Nanobody variants against TsaE

The target was the tRNA threonylcarbamoyladenosine biosynthesis protein TsaE from the Patescibacteria group.

Target sequence: MEFITKSASETKSLGEKIAVDLAISHQPLVIALTGNLGSGKTTFVQGFAKGLGLKARIISPTFILMRKYGENFYHVDLYRLEGNIESEVRNLGIEDIWKDPKNIVVIEWAEKIKKMIPKSAQWIKFENLGKDERKITINH

Starting nanobody, numbered sequentially rather than by an antibody scheme: QVQLQESGGGLVQAGGSLRLSCAVSGITFSDRNMYWYRQAPGKQRELVAIIDEDGGAIYADSAKGRFTISRDNTKNTVYLQMDNLKPEDTAVYYCNALEDRRDYWGQGTQVTVSS

Co-folded model of the target and the binder:
């Protein structure tokens, strides 16, 4: 399923609704995001967190790798990891976090660890179409 | 009491058009996103379109270029204009709103597209 958004506000609105829908009908513990810098991933996560009822300002954890919000929401960004990425993720305990069924984990640059990502994960692809347009594809 | 009431469904031939309406009461309409969903027989309910408070519209790929979501804040009403209808558009169409992270649903309006 694909969506075109034309502003940051629209990208947030989509993220919010997807979070509500996942909470009601299907609750994947891992949301795997792919897409280049500036493709709308963090903007989507801001809306997604709002849909979960979080009030904190969501800032991508690019340099610190992971940030926890509330009791069970984790925002992970793998952009800076290089080399033995799967070993780094395992040693940081990130895999243990998404194995806990109460946790919700959003992972930016998730393709770097695609083999580790649970098969039940929700994959979302972000493409910059120029100007303020983004293509957001929701699939497995 | 929050109420969403859909109307405008019916039987239409393929290639035809329908305009759905959803009247909203019991919540503040002008400052919130509105949604259309549909549920085809034997399928899960799926998001069709979103309209934000400023009239910005988001469409699923199945609706893109054929459906237009709009709103009239003076009438507390959201619309779905459906053009070039296809048999696969046959579904119950639901209006939806969020308030305080709670979903509110209308009872739905049936759209049937004959080949």
């Amino acid at each position: 399923m694909e969506f075109i958004t034309k502003s940051a506000s629209e990208t947030k609105s989509l993220g919010e609704k997807i979070a509500v829908d996942l909470a009601i009908s299907h609750q994947p513990l891992v949301i795997a995001l792919t897409g280049n810098l500036g493709s709308g991933k963090t903007t989507f996560v801001q809306g997604f967190a709002k849909g979960l009822g979080l009030k904190a300002r969501i800032i991508s954890p690019t340099f610190i790798l992971m940030r926890k919000y509330g009791e069970n929401f984790y925002h992970v960004d793998l952009y800076r990891l290089e080399g033995n990425i799967e070993s780094e993720v395992r040693n940081l305990g990130i895999e243990d976090i998404w194995k806990d069924p109460k946790n919700i984990v959003v992972i930016e640059w998730a393709e770097k660890i695609k083999k580790m990502i649970p098969k039940s994960a929700q994959w979302i692809k972000f493409e910059n179409l120029g100007k303020d347009e983004r293509k957001i594809t929701i699939n497995h | 009491q929050v109420q969403l009431q859909e109307s405008g469904g019916g039987l239409v031939q393929a290639g035809g058009s329908l305009r759905l309406s959803c009247a909203v009461s019991g919540i503040t309409f002008s400052d919130r996103n509105m949604y259309w969903y549909r549920q085809a027989p034997g399928k899960q309910r799926e998001l069709v379109a979103i309209i934000d408070e400023d009239g910005g519209a988001i469409y699923a790929d199945s609706a893109k270029g054929r459906f237009t979501i709009s709103r009239d804040n003076t009438k507390n009403t959201v619309y779905l204009q459906m053009d070039n209808l296809k048999p696969e558009d046959t579904a119950v169409y639901y209006c939806n709103a969020l308030e305080d992270r709670r979903d509110y649903w209308g009872q739905g309006t049936q759209v049937t597209v004959s080949s």

All structures and binding outcomes here are computed predictions, with no experiment behind them.

The first variant, N33->T + N96->G, replaced two asparagines: N33 in CDR1 hydrogen-bonded to target S13, and N96 in CDR3 to target K17. The model suggested that the pair greatly hindered recognition, so the starting design remained the template, the best design so far. The variant could not be placed reliably on the target. Glycine has no side chain to reach the lysine, and threonine may have fallen short of the serine, but either change could have been responsible.

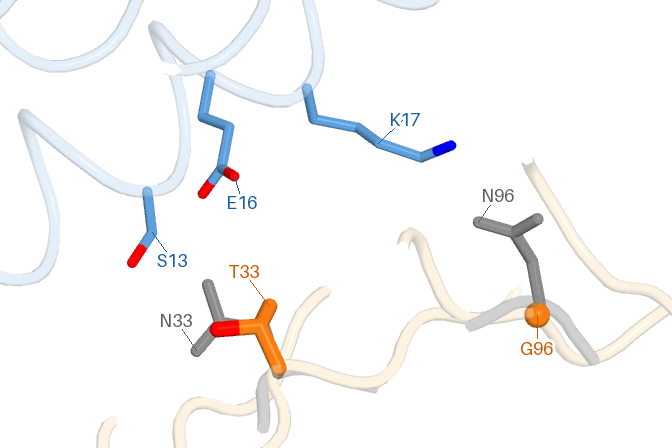
N33->T + N96->G laid onto the template's pose near target S13, E16 and K17, with old side chains gray, new ones orange and target residues blue. These views use one predicted model apiece and draw its polar contacts as dashes; the description keeps to bonds found in a majority of the models.

I50->V + I58->V + Y59->H altered CDR2, where I50 rested on target L14, I58 lay against target F3, T5 and E10, and Y59 grazed target residues 2 to 4. Predicted binding after these changes was sharply reduced, and no convincing complex emerged. Shrinking three side chains together may have loosened the packing where the target's first strand meets its helix.

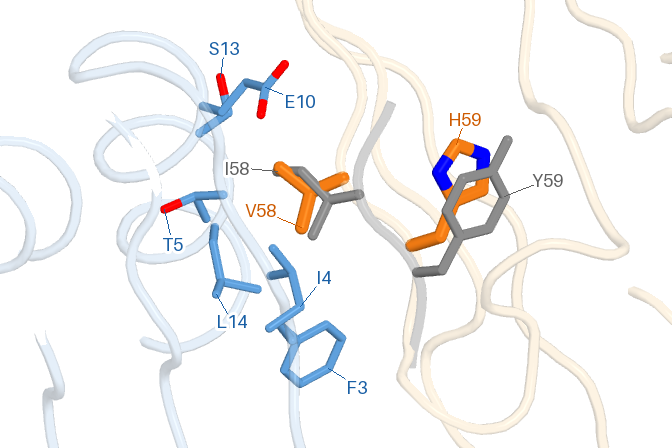
I58->V and Y59->H beside target F3, I4, T5, E10 and L14.

D52->Y + G56->T changed two lightly engaged CDR2 residues, with D52 just reaching target S9 and S13, and G56 brushing target E10. Against the template, the variant was at a large predicted disadvantage. Its position was uncertain, and such faint original contacts do not explain the loss, though added bulk or the loss of a flexible glycine might.

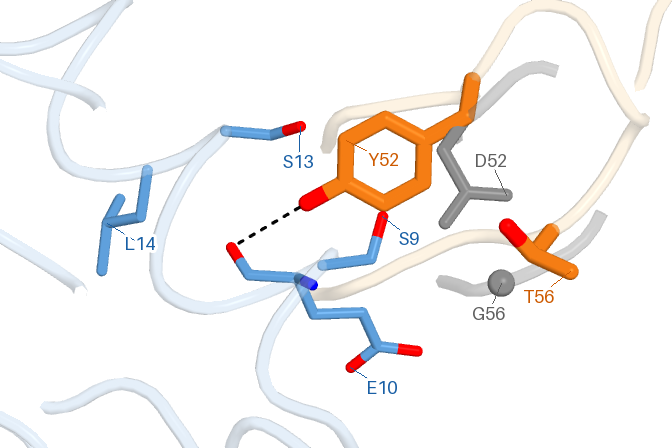
D52->Y + G56->T near target S9, E10, S13 and L14.

Y35->N + L98->M involved two neighbours of target K17. Y35 in CDR1 leaned on the lysine, while L98 in CDR3 covered it along with target E16 and V20. Modelling suggested that recognition suffered badly, with no dependable binding geometry. A small polar asparagine probably could not replace the ring, although the more flexible methionine may also have cost something.

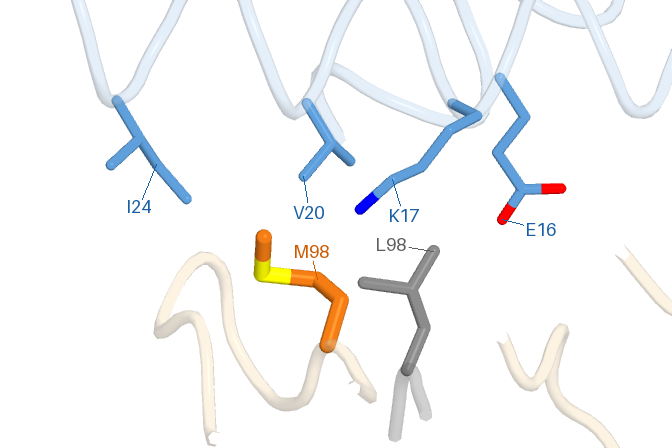
L98->M beside target E16, K17, V20 and I24.

N96->Y + L98->N replaced both the asparagine bonded to target K17 and that same leucine on the target helix. Computed binding afterwards was much weaker, and the new contacts could not be assigned. Tyrosine may have crowded the lysine, or asparagine may have been a poor partner for the nonpolar target V20.

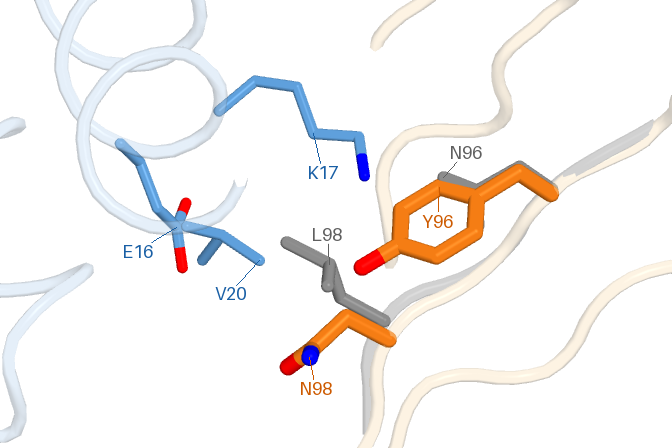
N96->Y + L98->N laid onto the template's pose near target E16, K17 and V20.

N33->Q + A57->R + D103->L spanned all three CDRs. N33 bonded to target S13, and A57 skimmed target E10. D103 formed a salt bridge with target K17, touched target I24 and sat near the like charge of target D21. The predicted comparison went heavily to the template, and the variant found no well-defined position. Losing the salt bridge was a plausible cause, but not separable from the other changes.

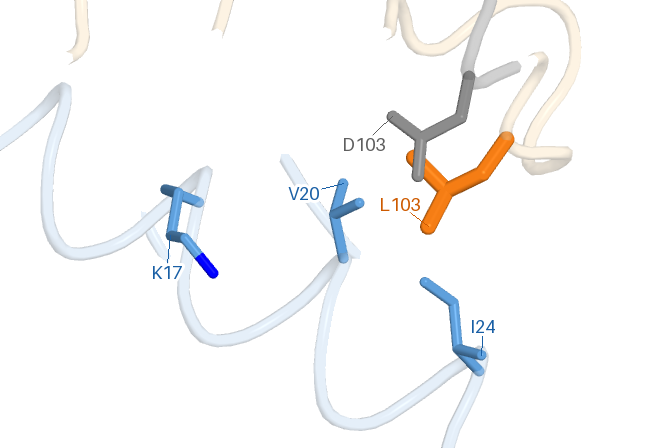
D103->L near target K17, V20 and I24.

R101->H changed a CDR3 arginine that lay against G53 in a target loop. The model suggested that this enhanced recognition, and the variant became the template. Histidine kept that contact and added a hydrogen bond to the backbone of target K50. Its compact ring probably placed a polar nitrogen near the backbone more readily than the long arginine had.

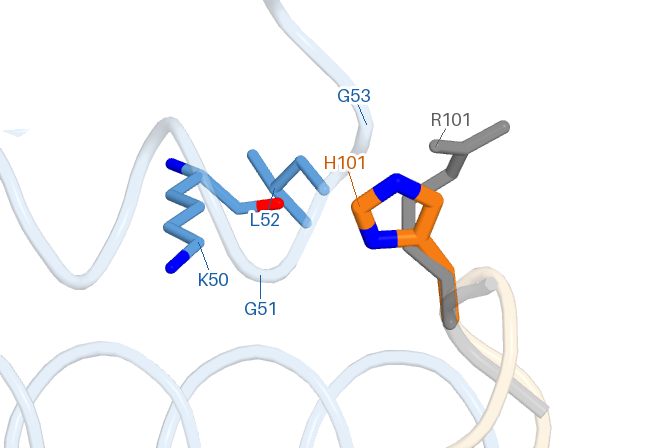
R101->H beside target K50, G51, L52 and G53.

Y35->W + Y59->G + L98->F enlarged two residues lying on target K17 and removed the tyrosine that grazed the target's first strand. Expected binding fell steeply, with no trustworthy arrangement of the partners. The larger rings may not have fitted against the helix, and glycine may have destabilized the binder's own strand.

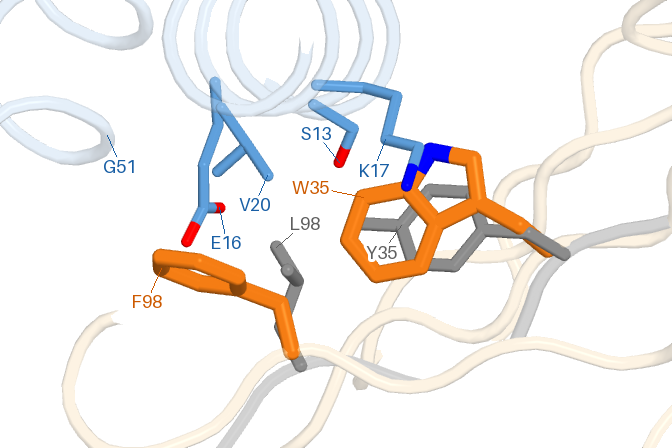
Y35->W and L98->F near target S13, E16, K17, V20 and G51.

Y35->I + G56->S exchanged the ring on target K17 and the glycine near target E10. The template held a wide predicted advantage, and the variant's contacts were unresolved. Branched isoleucine may have been a poor substitute for a flat ring, though serine could also have disturbed CDR2.

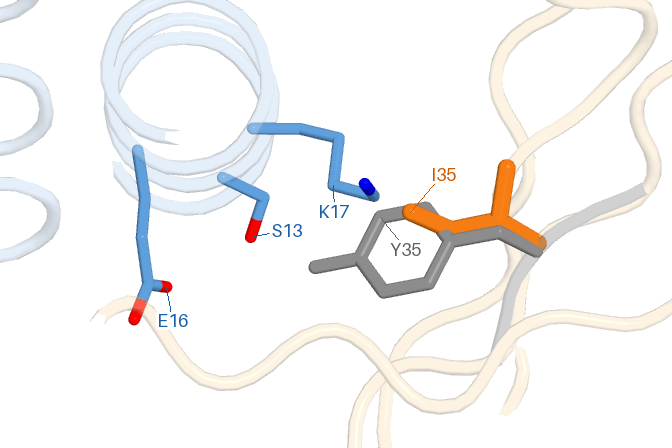
Y35->I laid onto the template's pose near target S13, E16 and K17.

D52->L + E53->P removed two acids from CDR2. In this template D52 sat close to the negatively charged target E10, while E53 had no consistent target contact. Modelling indicated better recognition, and both changes were carried forward. The binder's L52 now lay against target S9, E10 and S13, while P53 still had no steady partner. Trading charge repulsion for packing seemed the likely benefit, but proline could have helped by stiffening the loop.

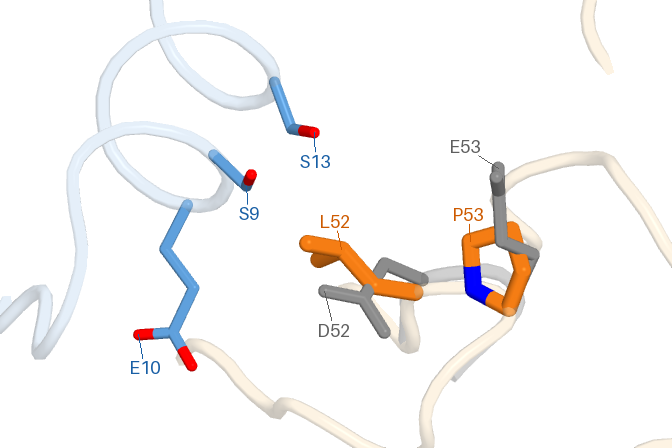
D52->L + E53->P with target S9, E10 and S13.

Y35->K + Y59->M replaced the tyrosine on target K17 and the one at the edge of the target strand. Predicted binding was greatly reduced, and no reliable complex formed. A lysine beside target K17 would be expected to repel it, although the methionine's share was unknown.

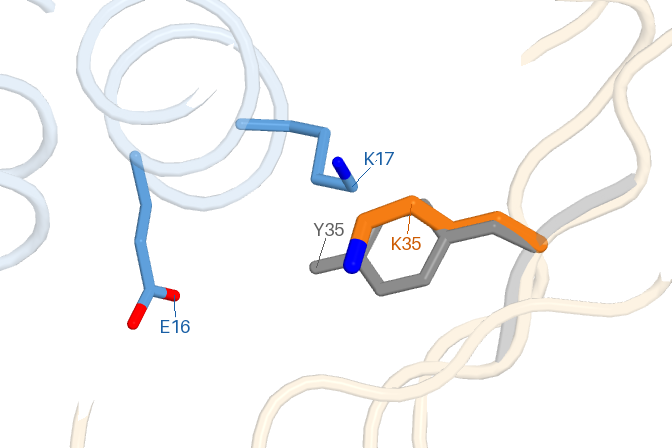
Y35->K laid onto the template's pose near target E16 and K17.

N33->D + M34->L + I58->V changed the hydrogen-bond partner of target S13, a CDR1 residue without steady target contact, and the isoleucine over target F3, T5 and E10. The predicted advantage went to the variant, which became the template. D33 kept the hydrogen bond despite the nearby acid of target E16, V58 kept the isoleucine's partners, and L34 made no lasting contact. Elsewhere, binder I50 gained packing against target S13, and L98 against target K17, suggesting a subtle reseating. Valine was evidently acceptable at 58 here, which cast suspicion on I50->V or Y59->H in the second variant.

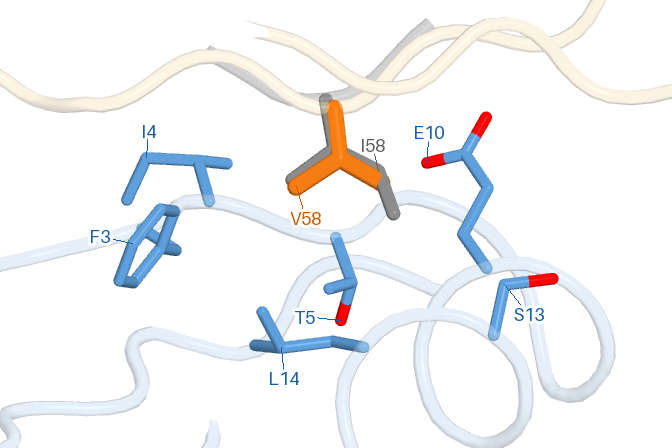
I58->V beside target F3, I4, T5, E10 and L14.

D33->N reverted just the aspartate that bonded to target S13 near target E16. The model suggested essentially no effect on recognition, and the template kept D33. Asparagine made the same hydrogen bond without the like-charge pairing. Charge at 33 therefore seemed to matter little, and the preceding gain more likely came from M34->L, I58->V or both.

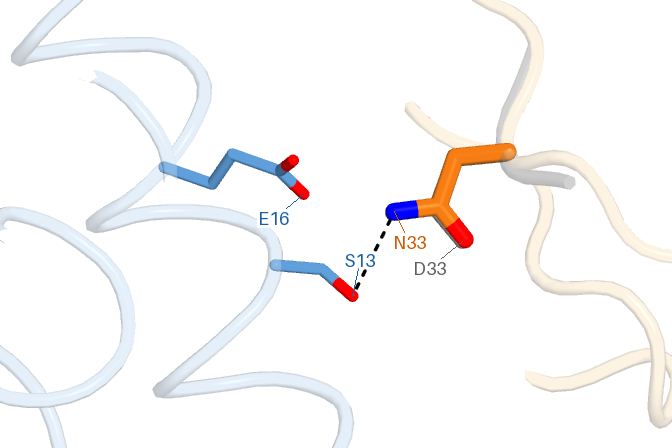
D33->N with target S13 and E16.

D33->Q + A57->N + V58->N put amides at three sites. D33 bonded to target S13, A57 now made a backbone hydrogen bond to target E10, and V58 covered target F3, T5 and E10. Computed binding dropped a long way, leaving the docking uncertain. A polar group against target F3 was probably unfavourable, and glutamine may have been too long for the serine contact.

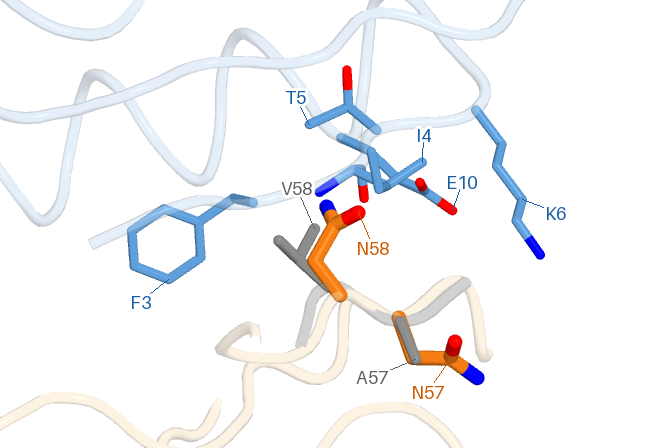
A57->N and V58->N laid onto the template's pose near target F3, T5, K6 and E10.

L98->Q + D103->Y replaced the leucine across target E16, K17 and V20 and the aspartate paired with target K17. The prediction strongly favoured the template. Q98 hydrogen-bonded to target E16, and Y103 settled on target V20 and I24, but the leucine's packing and the salt bridge were gone, as was the bond from binder H101 to the target K50 backbone. The new contacts apparently could not repay those losses.

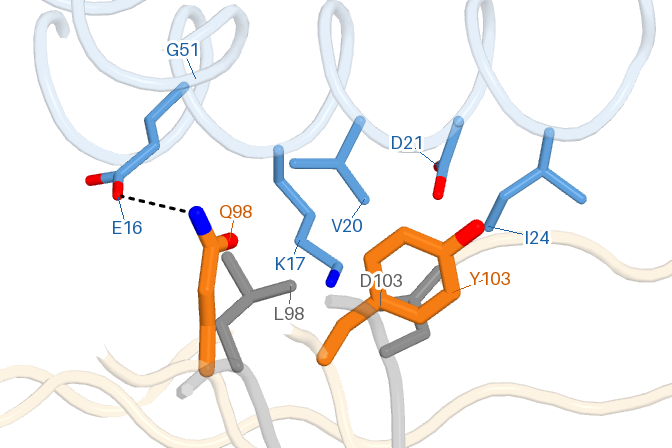
L98->Q + D103->Y near target E16, K17, V20, D21 and I24.

Y35->Q + L52->N changed the ring on target K17 and the leucine against target S9, E10 and S13. Modelling pointed to much poorer recognition. Q35 still touched the lysine, and N52 hydrogen-bonded to target S9. However, framework Y37 lost its hydrogen bond to target K17, L98 lost its packing there, and H101 lost its bond to target K50. One or both changes seemed to have unsettled the wider interface.

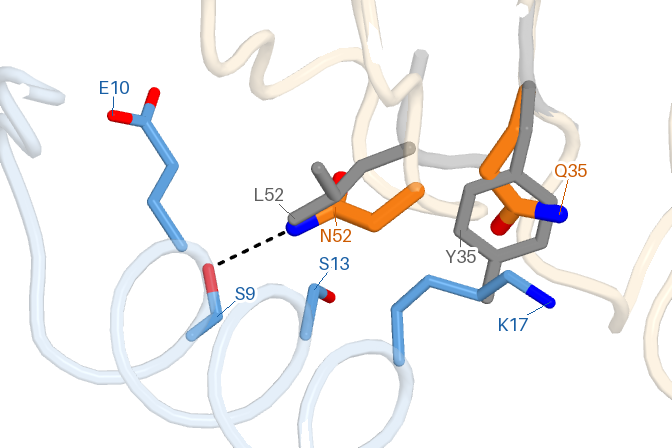
Y35->Q + L52->N with target S9, E10, S13 and K17.

D103->M changed only the aspartate that paired with target K17 close to target D21. Predicted binding afterwards was far weaker. Methionine rested on target V20 and I24, but the salt bridge disappeared and binder L98 no longer packed against the lysine. This single change implied that the ion pair was worth more than extra nonpolar contact and relief from the neighbouring acid, consistent with the earlier leucine and tyrosine variants at 103.

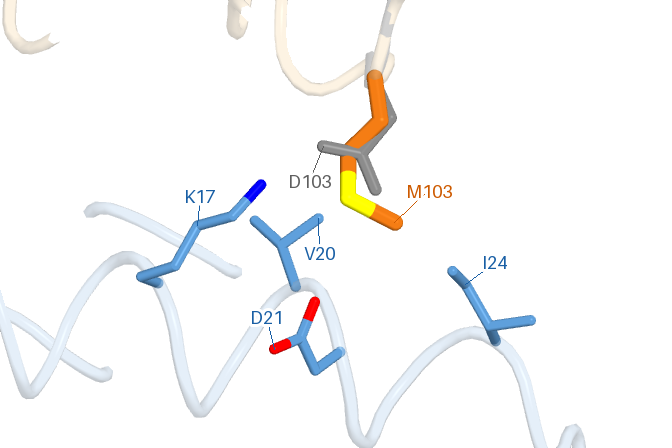
D103->M beside target K17, V20, D21 and I24.

I50->N + V58->N replaced the isoleucine on target S13 and L14 and the valine on target F3, T5 and E10. The template came out far ahead in predicted binding, and the variant had no credible placement. Burying amides against phenylalanine and leucine would probably strip them of water without supplying hydrogen-bond partners.

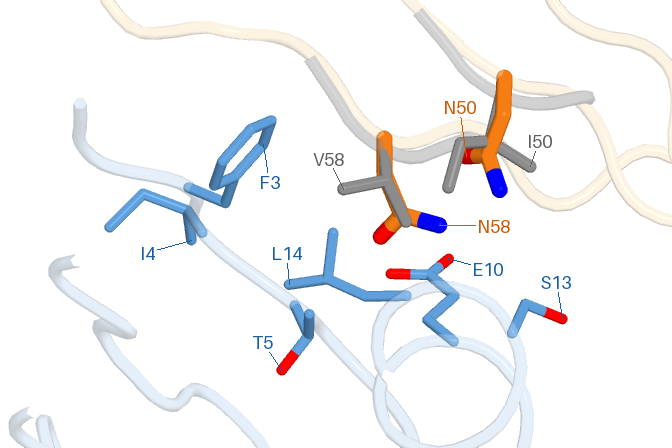
I50->N + V58->N laid onto the template's pose near target F3, T5, E10, S13 and L14.

The best design overall carried N33->D + M34->L + D52->L + E53->P + I58->V + R101->H. Its interface was modelled with confidence, and its predicted binding was far better than that of the starting nanobody.

Final sequence: QVQLQESGGGLVQAGGSLRLSCAVSGITFSDRDLYWYRQAPGKQRELVAIILPDGGAVYADSAKGRFTISRDNTKNTVYLQMDNLKPEDTAVYYCNALEDHRDYWGQGTQVTVSS

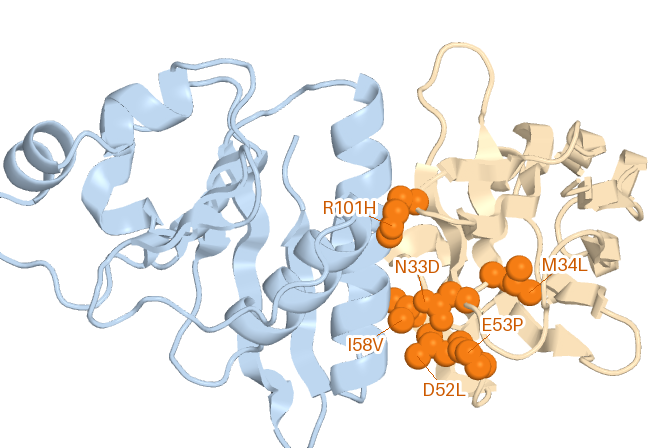
The whole final complex, with the target pale blue, the binder pale orange and side chains that differ from the start as orange spheres.

Taken together, the predictions favoured a binder that surrounded target K17, with an acid at 103, hydrogen bonds from Y37 and N96, and packing from Y35 and L98. Every variant that altered 35, 96, 98 or 103 fared much worse, although only 103 was changed alone. They also favoured aliphatic side chains at binder positions 50, 52 and 58, covering the start of the target helix and the adjacent strand. The framework supported this patch, with L47 and A60 on target F3, K64 on target I4, and D61 bonded backbone to backbone with target E2, though none of these was varied.

Toward the edges, the models accepted either aspartate or asparagine at 33 for the bond to target S13, and preferred histidine to arginine at 101, where it reached the target backbone. They argued against polar residues at 50 and 58, against replacing the tyrosine and leucine that lay on target K17, and against giving up its salt bridge for more hydrophobic contact.